The target is a DUF4298 domain-containing protein from Pasteurellaceae.

Target sequence: MRKEEIQNMQDRYNEWVELLPELEKGIEQWKKSIELLEPLCQFYSDPKWRELHDNFDEELDTKGNYSVLSEDALWNALSDQHRLALEWLKLSTAHITKE

Starting minibinder sequence: SLRAIRAFRRKVDDFARAVPPSQARDAQVLIDVILPTLEELERNGDPADTAAVLAVLDEALRGSLKHFRLMGAKYDEDERRRRGQ

Co-folded model of the target and the binder:
């Protein structure tokens, strides 16, 4: 094998070495998403959510986001999380079942 | 084993029947991930890898059904309110 071909493999490996910590950060961010959304899911599931949606009229500090009492905020959050979970599943199962 | 995969196809059918109608389109996304994976396991699956992958897929079906039941219940609630019922 020529030096240039070995160097090409080294360059790919060097790129992988830089990528790996970013992939690990992604896993930690995913774990964080579970921590964030589990209580939000419980809140959304509670029949009190609809009562609050209809009747709560005090201002929240939403920091420019939709209110958690808006019609779509938590619906979209749970839908987005589930969609991302399915993408992880698709990528993971494809990799694991390769020859 | 092929018997385990065949039994799992039945679990996919049960899942599809259990999903609320309003969520069927989104549930199909999961089915479309699972079925190709089962086909690959049938062609090339090592028995240990097959068992591990089926265990993960089983958890995905259970967790997604819980999700779709919530979303379906919320959808049905919104439909009743929209109709004034």
């Amino acid at each position: 094998m020529r030096k240039e071909e070995i160097q090409n493999m080294q360059d790919r490996y060097n790129e992988w070495v830089e990528l790996l910590p970013e992939l690990e950060k992604g896993i930690e961010q995913w774990k964080k998403s579970i921590e964030l959304l589990e209580p939000l899911c419980q809140f959304y599931s509670d029949p009190k959510w609809r009562e609050l949606h209809d009747n709560f009229d005090e201002e929240l500090d939403t920091k420019g986001n939709y209110s958690v009492l808006s019609e779509d905020a938590l619906w979209n959050a749970l839908s987005d999380q589930h969609r991302l979970a399915l993408e992880w599943l698709k990528l993971s199962t494809a990799h694991i079942t390769k020859e | 084993s092929l018997r385990a995969i065949r039994a799992f196809r039945r679990k996919v059918d049960d899942f599809a029947r259990a999903v609320p109608p309003s969520q069927a389109r989104d549930a199909q996304v999961l089915i479309d991930v699972i079925l190709p994976t089962l086909e690959e396991l049938e062609r090339n699956g090592d028995p240990a890898d097959t068992a591990a992958v089926l265990a993960v897929l089983d958890e995905a079906l259970r967790g997604s059904l819980k999700h779709f039941r919530l979303m379906g219940a919320k959808y049905d609630e919104d439909e009743r309110r929209r109709r004034g019922q």

All structures and binding outcomes described here are computational predictions rather than measurements.

Trial 1 makes the substitution E40R in helix 2 of the binder, where E40 rests against target T97 and lies near the acidic target residue E99. Computed binding goes up, and this variant becomes the working design. R40 keeps the packing against T97 and adds a hydrogen bond to it. The gain probably reflects this bond, relief of the repulsion from E99, or both.

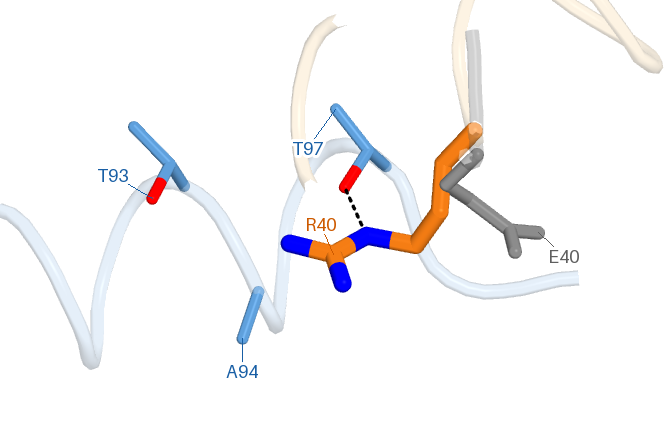
Close-up of E40R with target T93, A94 and T97, showing the old side chain in gray, the new one in orange and target residues in blue. Only one of the repeated predictions is pictured each time, with dashes for its possible hydrogen bonds; some don't hold up in repeat predictions, and the text doesn't count them.

Trial 2 introduces F68D in binder helix 3, replacing a phenylalanine that lies against target H82. Computed binding goes down sharply, and F68 is kept. The variant cannot be placed on the target with confidence, so its contacts are unknown. A short, charged aspartate is presumably a poor substitute for an aromatic ring, since it covers less of the histidine and is costly to shield from water.

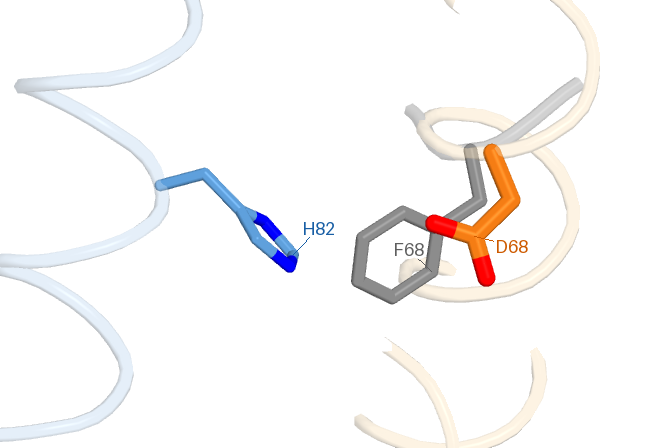
Close-up of F68D with target H82.

In trial 3, R40V replaces the binder arginine that packs against target T97 and hydrogen-bonds to it. Computed binding goes down, so the working design retains R40. Valine still touches T97 but cannot form the hydrogen bond. Nearby, binder T37 loses its hydrogen bond to target T93, and binder L41 loses contact with T97, which suggests that this whole stretch of helix 2 sits less snugly.

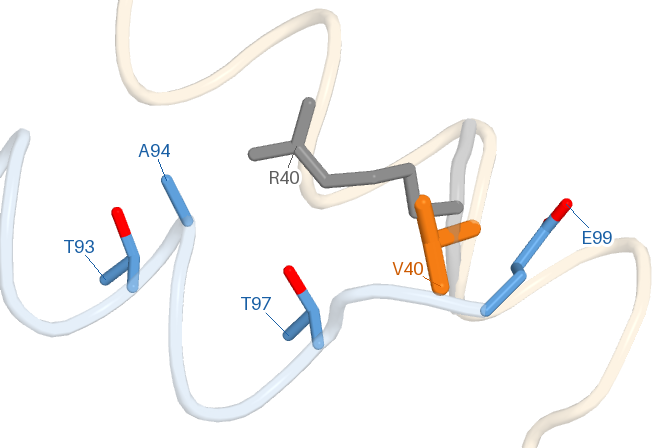
Close-up of R40V with target T93, A94, T97 and E99.

Trial 4 tests T37Q in helix 2. In the working design, binder T37 sits against target T93 and forms a hydrogen bond with it. The substitution lowers computed binding and is not kept. Q37 still touches T93, but its hydrogen bond goes to target T97 instead. The short threonine may match the spacing between the helices better than the longer, more flexible glutamine.

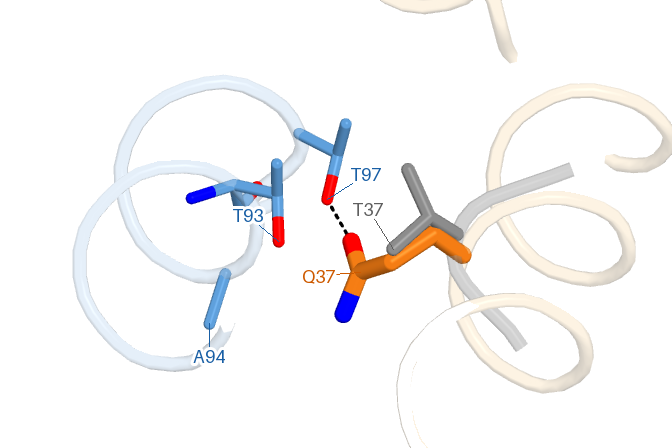
Close-up of T37Q with target T93, A94 and T97.

Trial 5 makes E77L in helix 3, where the binder glutamate lies along target R50 and forms a salt bridge with it. Computed binding falls, and E77 stays. Leucine only grazes R50 and has no charge to pair with it, so the loss of the salt bridge and its accompanying packing is the likely cause.

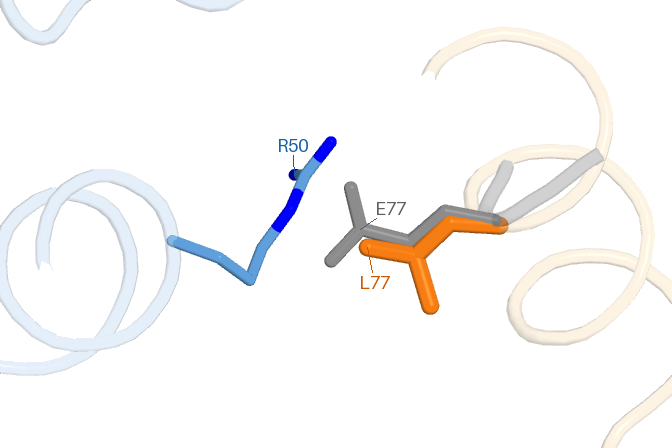
Close-up of E77L with target R50.

In trial 6, D78R reverses the charge of a binder residue that forms a salt bridge with target R50 but also sits near the acidic target E71. Computed binding goes up, and D78R joins E40R in the working design. R78 gives up the bridge to R50, rests against E71 and forms salt bridges with target E71 and D72. Binder Y75 also comes into contact with target W75. The acidic residues appear to matter more than R50 in setting the preferred charge here.

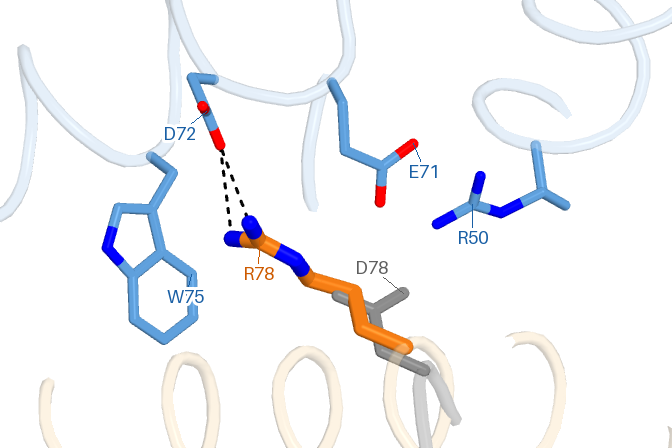
Close-up of D78R with target R50, E71, D72 and W75.

Trial 7 introduces L30I in helix 2, at a binder leucine that contacts target L86. Computed binding is essentially unchanged, and the working design keeps L30. Isoleucine touches target L89 as well as L86, without evident benefit. Either aliphatic shape seems able to cover this nonpolar patch.

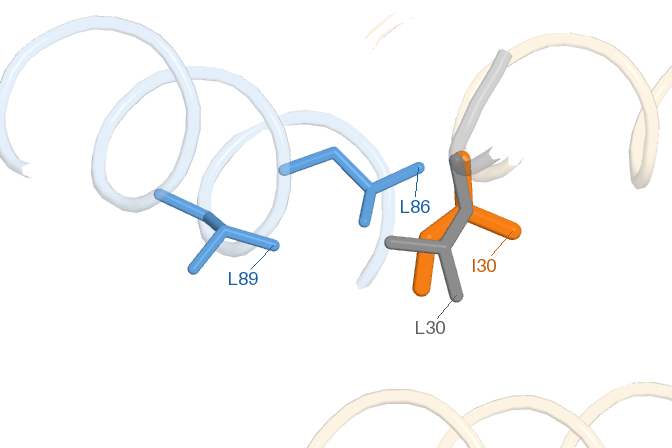
Close-up of L30I with target L86 and L89.

Trial 8 makes V33E, about one turn along the same helix, where the binder valine nestles against target L89 and K90. Computed binding goes down, and the substitution is dropped. E33 touches K90 but shows no salt bridge to it and no longer contacts L89, while binder V29 loses contact with target L86. Despite the nearby lysine, this site appears to reward nonpolar packing over a complementary charge.

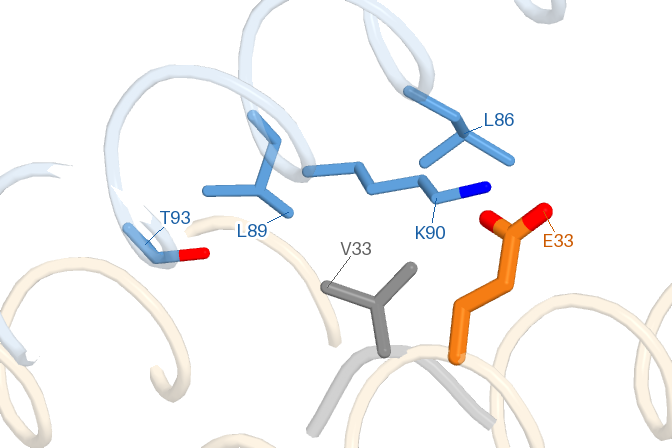
Close-up of V33E with target L86, L89, K90 and T93.

In trial 9, H67L replaces a histidine of binder helix 3 that lies against target L78 and H82. The result is a drop in computed binding, so H67 remains. Leucine touches the same target residues, while far along the interface binder N44 loses its hydrogen bond to target E99. The local contacts do not explain the drop, although the flat, polar ring may fit better than a branched side chain.

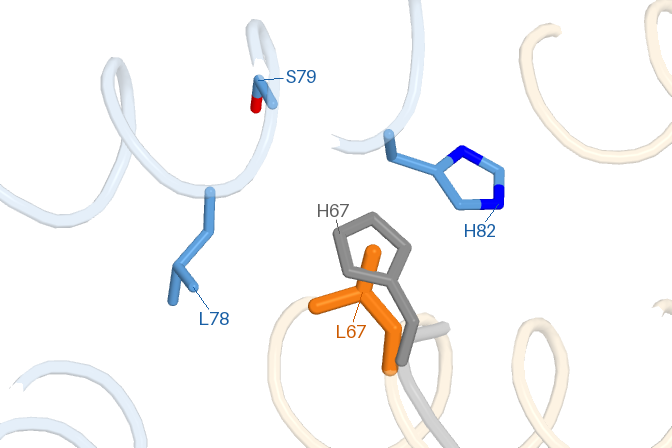
Close-up of H67L with target L78, S79 and H82.

Trial 10 tests M71S in helix 3, where the methionine of the working design leans on target W75. Computed binding goes down steeply, and M71 is retained. No reliable bound arrangement is predicted for the variant. Methionine can mold its long, nonpolar side chain to a tryptophan ring, and the small, polar serine probably leaves that surface uncovered.

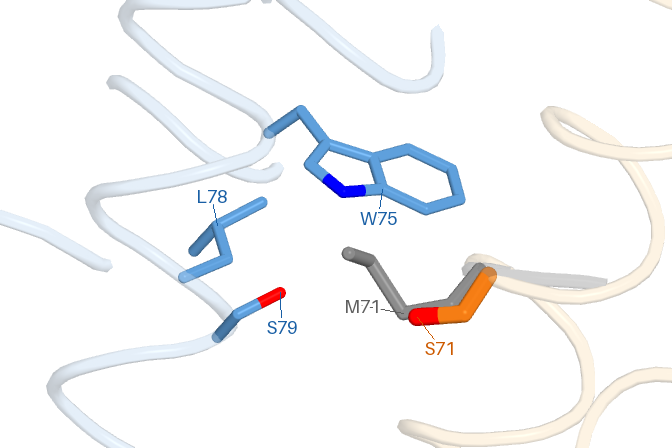
Close-up of M71S with target W75, L78 and S79.

Trial 11 makes L30R at the binder leucine that rests on target L86. Computed binding goes down by a large margin, leaving the working design as it was. R30 still touches L86 and reaches target H82, which it packs against and hydrogen-bonds to. However, binder V29, V33 and R40 lose their packing with target L86, L89 and T97, respectively. A long, charged side chain in this nonpolar patch seems to unseat much of helix 2, at a cost that the new bond does not repay.

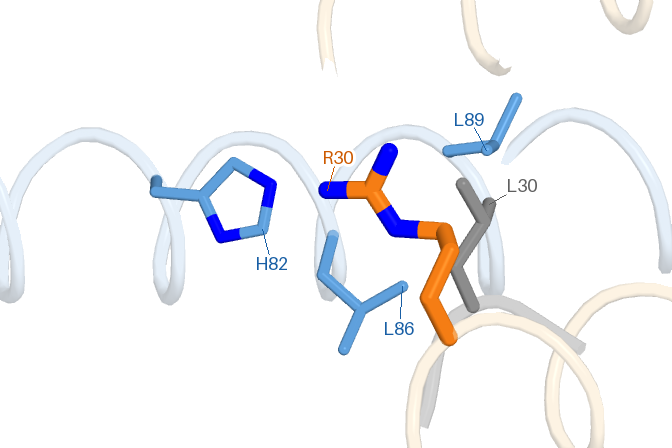
Close-up of L30R with target H82, L86 and L89.

In trial 12, R78K exchanges the binder arginine that lies against target E71 and forms salt bridges with E71 and D72. Computed binding holds about level, and R78 stays. Lysine contacts target E71 and W75 without those salt bridges. The advantage over aspartate may therefore come more from replacing a negative charge with a positive one near the acidic residues than from any particular bridge.

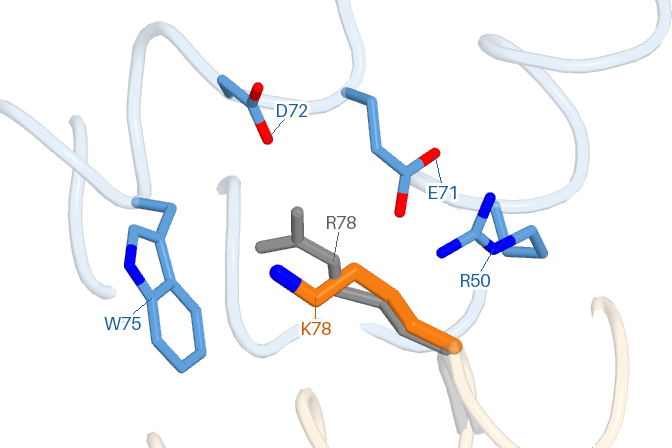
Close-up of R78K with target R50, E71, D72 and W75.

Trial 13 introduces A7E in binder helix 1, where the alanine has no persistent contact with the target. There is no appreciable change in computed binding, and A7 is kept. Glutamate makes no lasting contact either, as expected for a position that lies away from the interface.

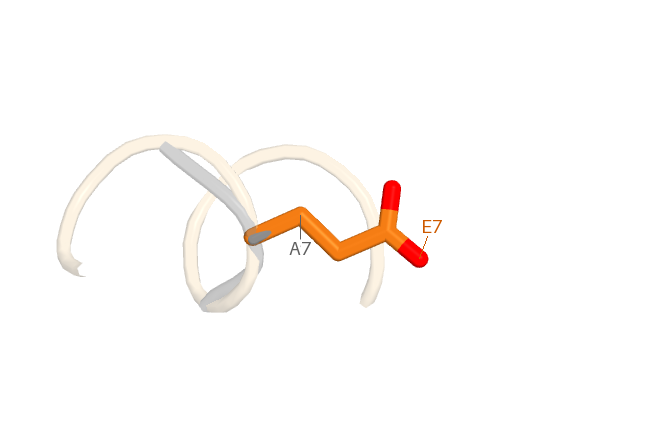
Close-up of A7E, with no target residue near enough to be drawn.

Trial 14 makes M71V, replacing the binder methionine that packs against target W75. Computed binding falls sharply, and the working design keeps M71. V71 still touches W75, and a backbone hydrogen bond links the pair, but binder K74 loses its contact with W75 and binder R78 loses its salt bridge to target E71. Together with the serine result, this suggests that nonpolar character alone is insufficient and that the reach and flexibility of methionine matter.

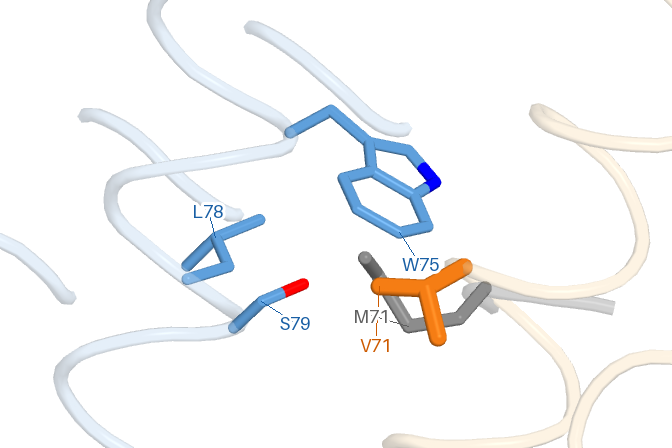
Close-up of M71V with target W75, L78 and S79.

In trial 15, D49L replaces an aspartate near the start of binder helix 3 that has no persistent contact with the target. Computed binding goes up markedly, and D49L is carried forward with E40R/D78R. L49 only brushes target I96, but binder V53 now packs against that residue. Binder N44 loses its packing and hydrogen bond with target E99, and binder Y75 eases away from target W75. A more nonpolar environment around I96 is a plausible cause, although these modest contact changes do not fully account for so large a gain.

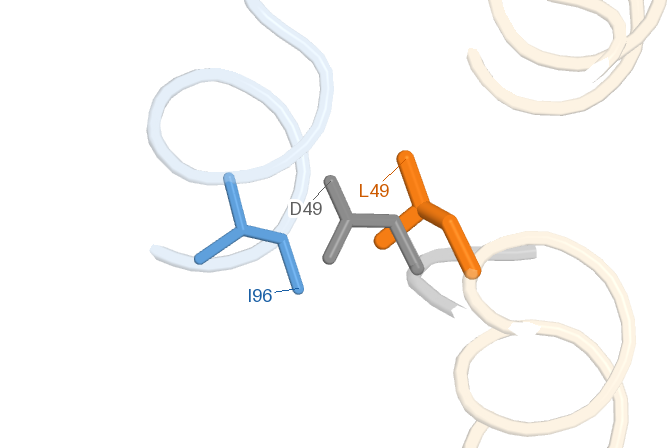
Close-up of D49L with target I96.

Trial 16 tests Y75I in helix 3, where the binder tyrosine now makes only glancing contact with target W75. Computed binding stays about the same, and Y75 is retained. Isoleucine packs more fully against W75, but this seems to add little, perhaps because binder M71 and K74 already engage the tryptophan.

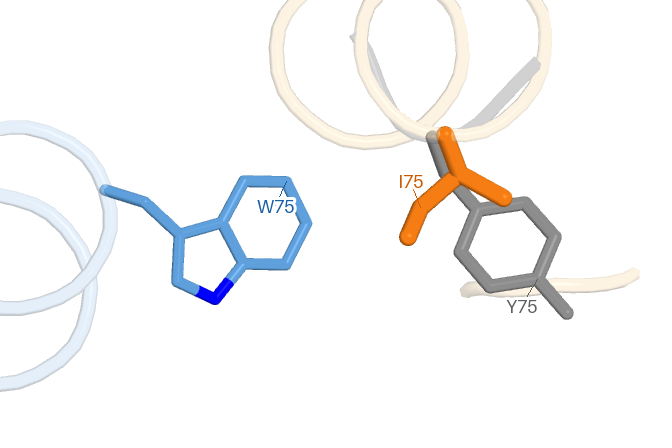
Close-up of Y75I with target W75.

Trial 17 makes L70V at a leucine of binder helix 3 that touches target S45. Computed binding barely moves, so the working design keeps L70. Valine contacts target C41 as well as S45, while binder M71 gains contact with target L78 and binder Y75 with target W75. The interface appears to accommodate the smaller side chain by repacking, with no net advantage.

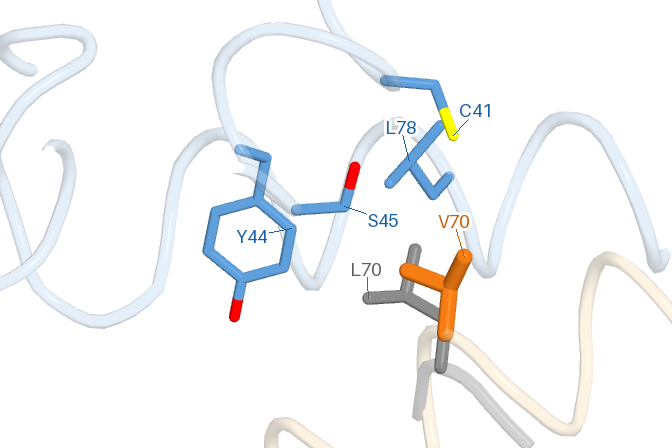
Close-up of L70V with target C41, Y44, S45 and L78.

In trial 18, S64T replaces the serine of binder helix 3 that hydrogen-bonds to target H82. Computed binding goes down, and S64 is kept. Threonine touches H82 but no longer forms the hydrogen bond, even though it also carries a hydroxyl. Its extra methyl group probably hinders the orientation that the bond requires.

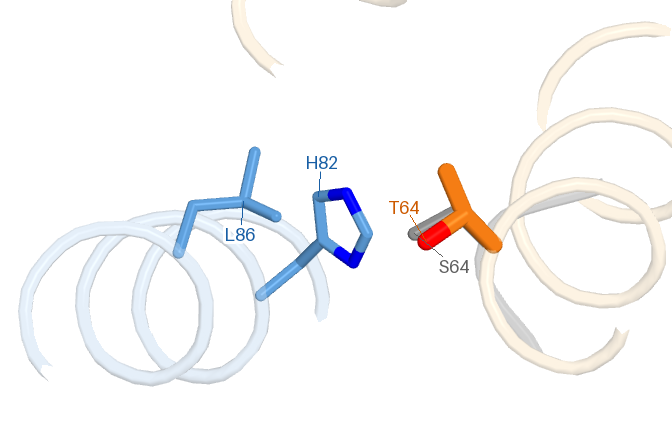
Close-up of S64T with target H82 and L86.

The best design overall carries E40R/D49L/D78R. Its computed binding is far above that of the starting design, and its interface is predicted with confidence.

Final minibinder sequence: SLRAIRAFRRKVDDFARAVPPSQARDAQVLIDVILPTLERLERNGDPALTAAVLAVLDEALRGSLKHFRLMGAKYDERERRRRGQ

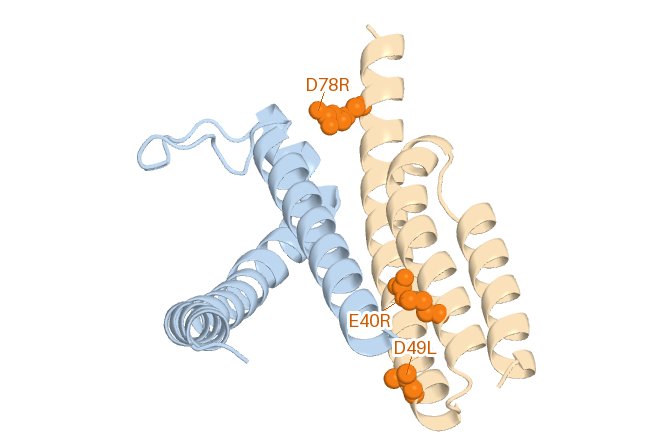
The whole final complex, with the target in pale blue, the binder in pale orange and the side chains of E40R/D49L/D78R as orange spheres.

The predictions favor a binder that presents helices 2 and 3 to this target, with close, largely nonpolar packing in the middle and matched charges toward the ends. Binder V29, L30, V33 and L57 cover the patch around target L86 and L89, which suits aliphatic side chains; leucine and isoleucine serve about equally at position 30. Target H82 is best met by the rings of binder H67 and F68 and a hydrogen bond from the small S64. Target W75 favors a long, flexible, nonpolar residue at binder position 71, accompanied by binder K74, which also hydrogen-bonds to the backbone of target Y44.

At one end of the interface, the predictions favor binder T37 beside target T93, binder R40 bonded to target T97, and leucine over aspartate at binder position 49, near where V53 meets target I96. Binder R43 pairs with target E99 in the final model. At the other end, neighboring binder positions call for opposite charges: acidic at 77 to face target R50, and basic at 78 to face target E71 and D72, with binder R81 bridging to target D54. Binder positions 7, 70 and 75 tolerate the substitutions tried.

For predicted binding, the changes to avoid in the binder are charged residues at 30, 33 or 68, short side chains at 71, leucine at 67 or 77, acidic residues at 40, 49 or 78, and substitutions that remove or redirect the hydrogen bonds at 37, 40 and 64.